Mutations in an antibody Fv modelled against a Eubacteriales macro domain-containing protein

Starting design (VH and VL): VH: EVQLVESGGGLIQPGGSLRLSCAASGLTVSSYPMSWVRQAPGKGLEWVSVIIIFGDTNYADSVKGRFTISRDNSKNTLYLQMNSLRAEDTAVYYCARSDPSLSSWGQGTLVTVSS VL: DIQMTQSPSSLSASVGDRVTITCQASQDISNYLNWYQQKPGKAPKLLIYDATSLQTGVPSRFSGSGSGTDFTFTISSLQPEDIATYYCQQYDELPFTFGQGTRLEIK

Target: MIYKYEECDLFCVPSSYYLVQCISADFAMGAGIAVQFNKHFNVRENLKRRYGNVIAEWDGSWTKGFCVQDGRVFNLVTKRNYFHKPTEETMRNALFDLREQAKEQRIKMLAMPKIGAGLDKMPWKVVLSIIIEVFNDEDITILVCDNSHERELREKVRDFAEESAEKTEPCKRSFNR

Modelled complex:
């Protein structure tokens, strides 16, 4: 495994990267980075159209946690409902399933935010240790994109000014590889 | 500073309709799950409804089909449309940020359903 | 629906006393439990989330413990401003449900 950490916009990484996020089995995707995933890839609507949700799959599995792909986006199903939280076990199982799906498709490059660390409140150090455990022996590049400082600033400006009209084009100065 | 201000409560007869409003400042209602919670006089708390940022809604069984949660993002306001009101709907109604703990609350508006 | 049962329904205690309130869920809710304080004439205030986590700005005399079906809320040294009704609330599944409340008075 090649591990990379960058202060970058996940949605500006080269198109050779497949993207990763965490979601709930109910497909509510109620906050956080899921808004941007849906804006760029229509992930929520695509998954809802194909499956409705995956609650039955969650409830019926002996091991909780799995991965559902929508095109370039791998969606780690780490919790049942949007108001729940993942565990180390569900995160590990979802990442393992991602690994197997990526390996079958010969995918060599994954990019992700600091999954589990935001609204799910998992310590990033713990999540990173699970990523290393799952992918250590794999021929794959894992890029972690951290834009939390910029995102926090934009949320404060939006709350005061409700300003979103300045975004006319996607990414202008990031990884165009 | 977050402020949630409910309005639109009052006295209504059974079978009537009423729309509650929750005006927000210091937060954007479209950016968080938002809930209505009610409390009958001298009684405990009852969750009523939630709307999530993509617009999906859920309701307590006691109000399903009669109440509709909605929002107007241009006014930064949450609504509860209450139809076919019954005496058991008499309560103080609170709006709250619901992600998932009810972390910010309004002060409530009283709805009284009586003949 | 998940039923939440609080005990006691009311209690009186003196300033400085340790106060304990219990909450029992009708099924395993893991740690998906909150505690709220409601002072007379006011909206509820979140004190504890995820069964044990103290909300920002809440005094350290408040604590929560438990998981599964049995939960405990504790005030280590009761203060005069703690006169309130206290509620537990589960969020393991919809509809979210509250306990019936515990009214706390200062003797």
């Amino acid at each position: 495994m090649i591990y990379k950490y960058e202060e970058c916009d996940l949605f500006c990484v080269p198109s050779s990267y497949y993207l990763v996020q965490c979601i709930s089995a109910d497909f509510a995707m109620g906050a956080g980075i899921a808004v941007q995933f849906n804006k760029h890839f229509n992930v929520r609507e695509n998954l809802k159209r194909r499956y409705g949700n995956v609650i039955a799959e969650w409830d019926g599995s002996w091991t909780k946690g799995f991965c559902v792909q929508d095109g370039r986006v791998f969606n780690l199903v780490t919790k049942r409902n949007y108001f729940h939280k993942p565990t180390e076990e569900t995160m590990r199982n979802a990442l393992f399933d991602l690994r197997e799906q990526a390996k079958e498709q010969r995918i060599k490059m994954l990019a992700m935010p600091k999954i589990g660390a935001g609204l799910d409140k998992m310590p990033w150090k713990v999540v990173l240790s699970i990523i290393i455990e799952v992918f250590n022996d794999e021929d794959i590049t894992i890029l972690v994109c951290d834009n939390s400082h910029e995102r926090e600033l934009r949320e404060k400006v939006r709350d005061f000014a409700e300003e979103s009209a300045e975004k006319t084009e996607p990414c202008k100065r990031s990884f165009n590889r | 500073e977050v402020q949630l201000v409910e309005s639109g409560g009052g006295l209504i007869q059974p079978g009537g309709s009423l729309r509650l409003s929750c005006a927000a400042s210091g937060l954007t209602v479209s950016s968080y799950p938002m809930s209505w919670v009610r409390q009958a006089p001298g009684k405990g708390l009852e969750w009523v409804s939630v709307i999530i940022i993509f617009g999906d809604t859920n309701y307590a069984d006691s109000v399903k089909g009669r109440f509709t949660i909605s929002r107007d993002n241009s006014k930064n306001t949450l609504y509860l449309q209450m139809n076919s009101l019954r005496a058991e709907d008499t309560a103080v109604y609170y709006c709250a940020r619901s992600d998932p703990s009810l972390s910010s609350w309004g002060q409530g508006t009283l709805v009284t359903v009586s003949s | 629906d998940i039923q939440m049962t609080q005990s006691p329904s009311s209690l009186s205690a003196s300033v400085g006393d340790r106060v304990t309130i219990t909450c029992q869920a009708s099924q395993d809710i893991s740690n998906y439990l909150n505690w709220y304080q409601q002072k007379p004439g006011k909206a509820p205030k979140l004190l504890i989330y995820d069964a044990t986590s103290l909300q920002t700005g809440v005094p350290s005399r408040f604590s929560g413990s438990g998981s599964g079906t049995d939960f405990t809320f504790t005030i280590s040294s009761l203060q005069p401003e703690d006169i309130a009704t206290y509620y537990c609330q589960q969020y393991d599944e919809l509809p979210f449900t509250f306990g019936q409340g515990t009214r706390l008075e200062i003797k």

All structures and outcomes here were computationally predicted, not measured. H: and L: mark the binder's heavy and light chains, each numbered sequentially; unprefixed residues are the target's.

The starting Fv sat mainly on target loops. In CDR-H2, H:I52, H:I53 and H:F54 covered A28–A31 and nearby helical residues, while H:D56 paired with R44 and K48. H:P33 lay against Y82, and H:P100, L:Y91, L:L94 and L:F96 surrounded F83. L:Y32 and L:D92 engaged H84, and L:D50 paired with K85.

Trial 1. The H:S31N + H:D99Y variant was predicted to bind more strongly than the starting design and became the parent sequence. In CDR-H3, H:D99 had made no stable contact, whereas tyrosine hydrogen-bonded to K79 and D120 and packed against Y82, F83 and L119. Its ring and hydroxyl plausibly suited this mixed hydrophobic and charged patch, although H:S31N, which only grazed the target, was not tested separately.

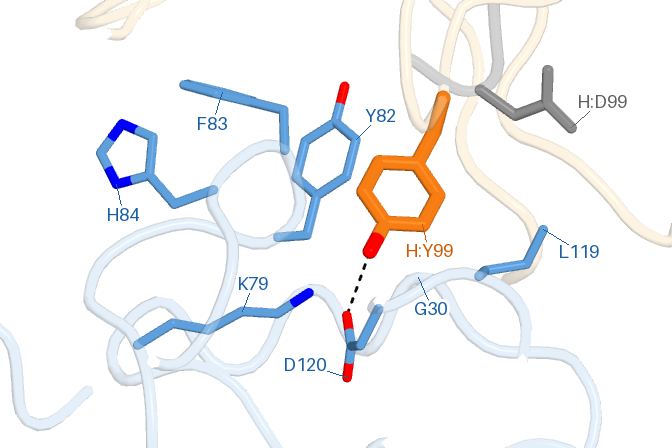
H:D99Y near K79, Y82, F83, L119 and D120, with the old side chain gray, the new orange and target residues blue. The close-ups each come from a single predicted structure, whose polar contacts are dashed; the text counts only contacts that most of the models share.

Trial 2. H:N31Y + H:Y32L + H:Y99K sharply decreased predicted affinity and was discarded. The complex could not be modelled reliably. H:Y32 and H:Y99 had both rested on L119; removing their rings and bringing lysine near K79 may have been costly.

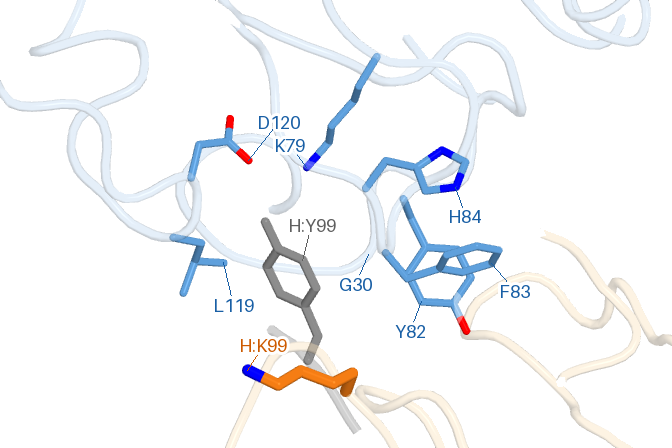
H:Y99K with K79, Y82, F83, L119 and D120.

Trial 3. H:I53F + L:D50Q gave a large computed loss in binding and was dropped. No dependable pose emerged. Phenylalanine may have crowded G30 and A31, while neutral glutamine could not retain the CDR-L2 salt bridge to K85.

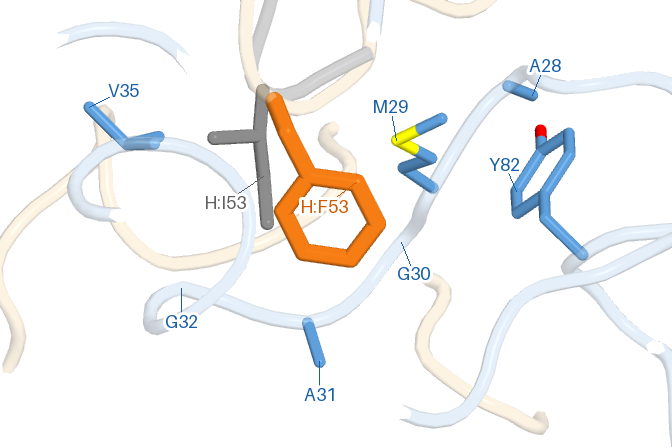
H:I53F, overlaid on the parent pose, beside G30 and A31.

Trial 4. Compared with the parent sequence, H:P33D + H:D56M + L:Y91H was predicted to reduce affinity greatly and was not kept. Its placement was uncertain. The mutations put a charge beside Y82, removed the acid pairing with R44 and K48, and shrank a ring contacting F83; any could have contributed.

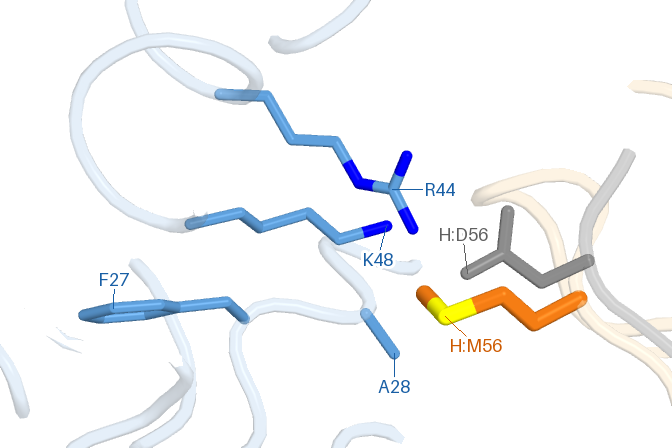
H:D56M, overlaid on the parent pose, near R44 and K48.

Trial 5. The H:T28N + H:F54W + L:L94R + L:F96M variant appeared a far weaker binder in the model and was set aside. Without a reliable pose, the cause was unresolved. L:L94 and L:F96 had provided hydrophobic cover for F83, which arginine especially might disrupt, and tryptophan added bulk near M29, V35 and N38.

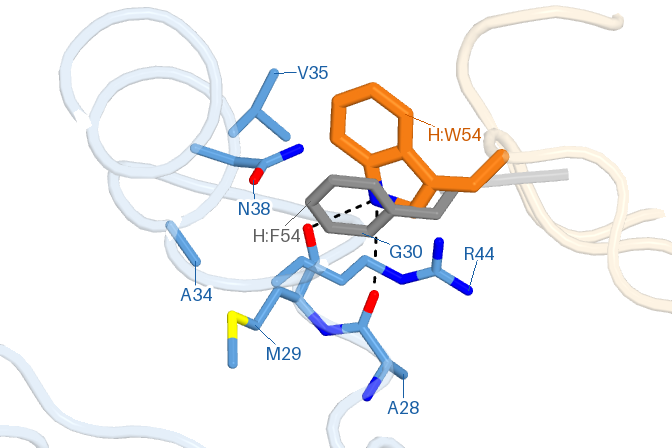
H:F54W with M29, A34, V35, N38 and R44.

Trial 6. Placed in the parent sequence, H:P33L + H:I52D + L:D92L + L:E93N shifted predicted binding very unfavorably and was discarded. No clear binding mode remained. H:P33 and H:I52 had packed against Y82, where aspartate would be a poor hydrophobic substitute. L:D92 had bonded to H84 through its backbone, so its side-chain role was unclear.

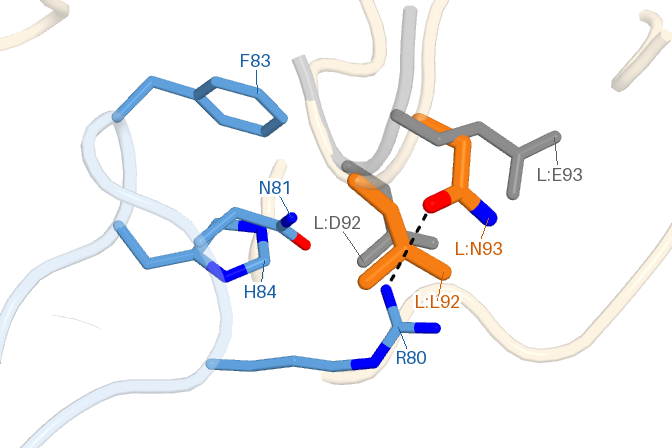
L:D92L + L:E93N near F83 and H84.

Trial 7. The H:I53F + H:Y99R + L:D92N variant was predicted to bind much more weakly and was dropped. It too lacked a trustworthy pose. Like trial 2, it placed a positive charge near K79, and it repeated the H:I53F of trial 3, leaving two plausible liabilities.

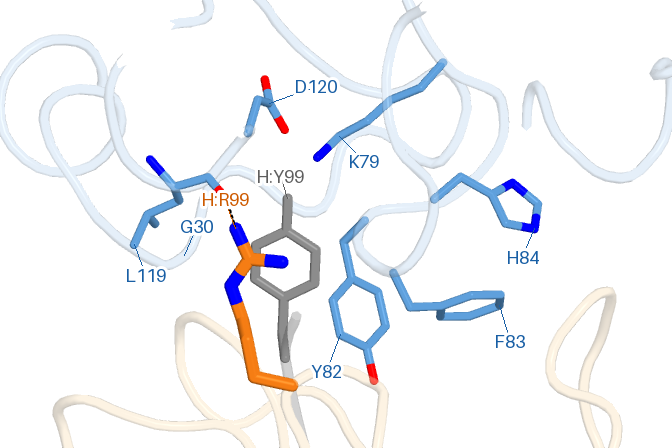
H:Y99R with K79, Y82, F83, L119 and D120.

Trial 8. H:I52F + H:D56T markedly decreased computed affinity and was not retained. The model could not settle on a pose. Phenylalanine may have been too large for the space beside A28 and Y82, and threonine lacked the charge to pair with R44 and K48.

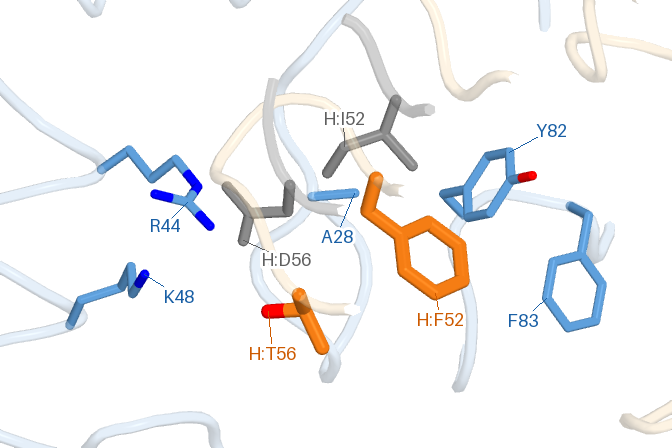
H:I52F + H:D56T near A28, R44, K48 and Y82.

Trial 9. H:N31D + H:I53Q + L:Y49L gave a predicted gain in binding and became the parent sequence. Isoleucine had only packed against G30 and A31; H:Q53 kept that packing and hydrogen-bonded to the M29–G32 backbone. An amide probably suited this loop, whose small residues leave the backbone accessible. H:D31 added a salt bridge to R151, while framework L:L49 lost the tyrosine's contact with K121.

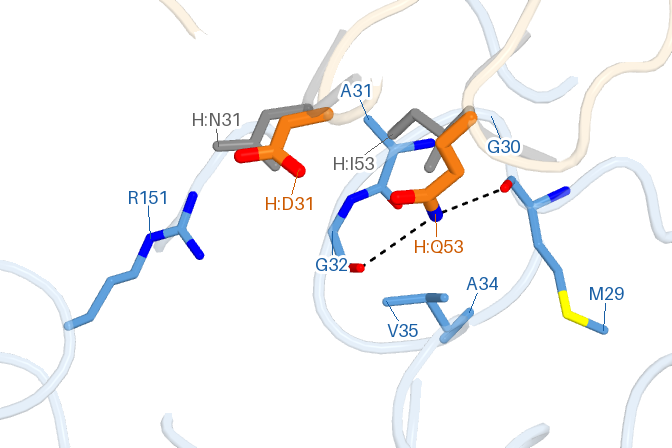
H:I53Q + H:N31D with M29–G32, V35 and R151.

Trial 10. Relative to the new parent sequence, H:Q53T + H:Y99E + H:P100D was predicted to reduce affinity and was discarded. The shorter H:T53 reached only G30, and H:E99 lost the hydrogen bonds to K79 and D120, merely brushing F83 and L119. These losses apparently outweighed a new salt bridge between H:D100 and K85.

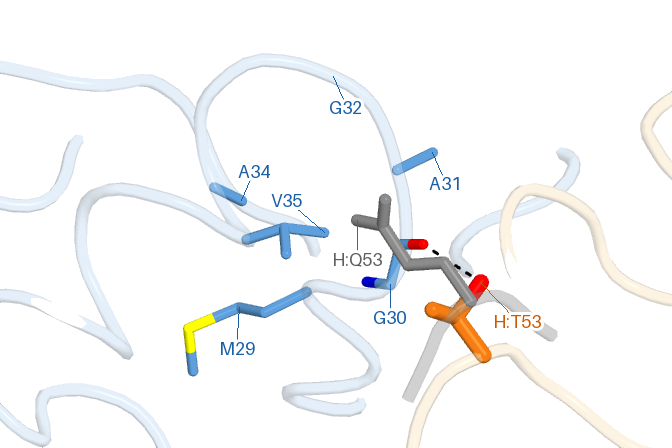
H:Q53T beside M29–G32 and V35.

Trial 11. The H:I52Y + L:Y32M variant was modelled as a far weaker binder and was set aside. Its orientation was uncertain. As in trial 8, an aromatic ring at H:52 may have crowded A28 and Y82; methionine also removed the CDR-L1 ring that had rested on H84.

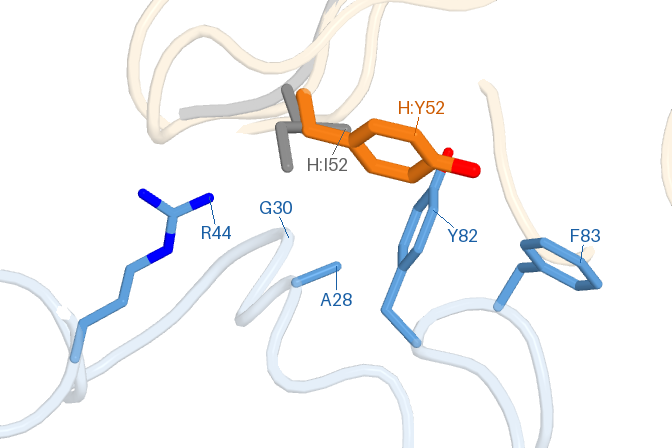
H:I52Y, overlaid on the parent pose, near A28, G30 and Y82.

Trial 12. H:Y99L + L:L49W + L:Y91F shifted predicted binding sharply downward and was dropped. No reliable complex was obtained. Leucine could not reproduce the hydrogen bonds of H:Y99, suggesting that hydrophobicity alone was insufficient, although added bulk at L:49 or the missing L:91 hydroxyl could also have mattered.

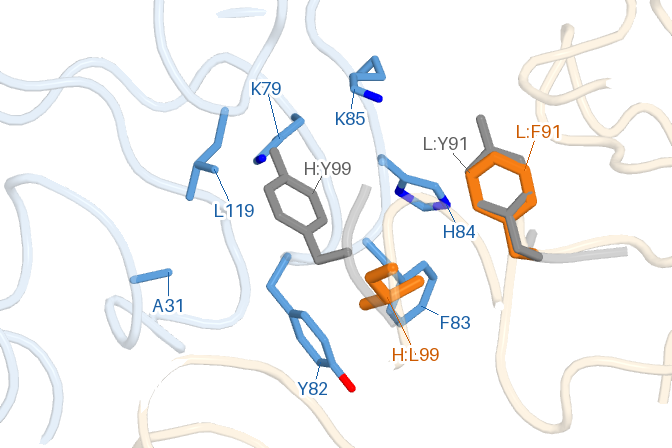
H:Y99L + L:Y91F with K79, Y82, F83 and L119.

Trial 13. The H:Y32W + H:F54P + H:P100D + L:E93K variant was predicted to bind more strongly and became the parent sequence. H:W32 kept the L119 contact, added packing against A31 and formed a backbone hydrogen bond with G30. H:D100 again paired with K85, this time with H:Q53 and H:Y99 intact. H:P54 gave up the phenylalanine's contacts, showing that they were dispensable in this combination, while H:Q53 now met R44. L:K93, like the glutamate, only skimmed F83. No single mutation could be credited.

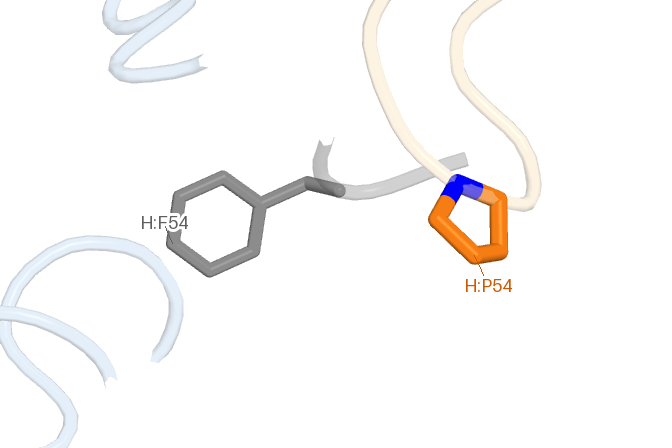
H:F54P, with the old binder overlaid on the new pose and no target residue near enough to draw.

Trial 14. H:D100V + L:Y91T greatly decreased predicted affinity and was not kept. The pose was unreliable. Valine could not pair with K85, and threonine removed a ring from beside F83. Because earlier parents had tolerated uncharged proline at H:100, the lost charge may not explain everything.

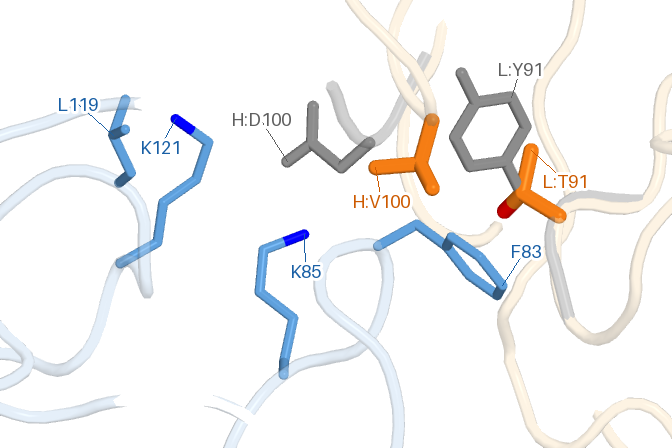
H:D100V + L:Y91T, overlaid on the parent pose, near F83 and K85.

The best design was the trial 13 variant, which had a confidently modelled interface and was predicted to bind far better than the start. It carried H:S31D + H:Y32W + H:I53Q + H:F54P + H:D99Y + H:P100D + L:Y49L + L:E93K.

Final design: VH: EVQLVESGGGLIQPGGSLRLSCAASGLTVSDWPMSWVRQAPGKGLEWVSVIIQPGDTNYADSVKGRFTISRDNSKNTLYLQMNSLRAEDTAVYYCARSYDSLSSWGQGTLVTVSS VL: DIQMTQSPSSLSASVGDRVTITCQASQDISNYLNWYQQKPGKAPKLLILDATSLQTGVPSRFSGSGSGTDFTFTISSLQPEDIATYYCQQYDKLPFTFGQGTRLEIK

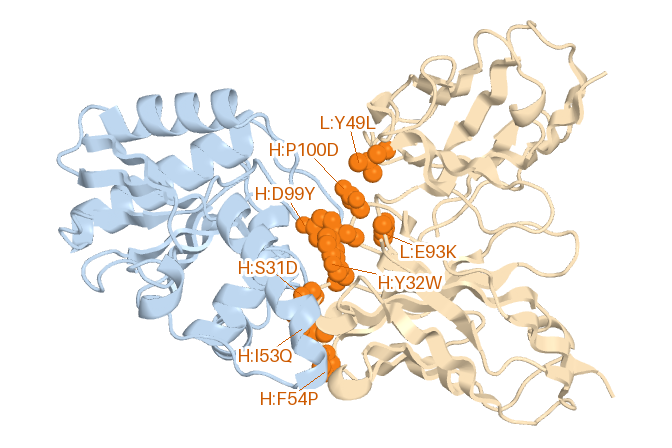
The final complex, with the target pale blue, the binder pale orange and side chains differing from the start as orange spheres.

Mutations were always combined, so preferences at single positions remain inferences. The predictions favored tyrosine at H:99, packing against Y82 and L119 while bonding to K79; glutamine at H:53, bonding to the backbone around M29; and an aromatic residue at H:32, against L119. They also favored compact nonpolar H:P33 and H:I52 on Y82, hydrophobic L:Y91, L:L94 and L:F96 around F83, and L:Y32 and L:D92 at H84. Acids suited the basic rim, with H:D56 facing R44 and L:D50 and H:D100 facing K85. The predictions disfavored variants that replaced H:Y99 with charged or aliphatic residues, put aromatic bulk at H:52 or H:53, neutralized those acids, or disturbed the cluster around F83.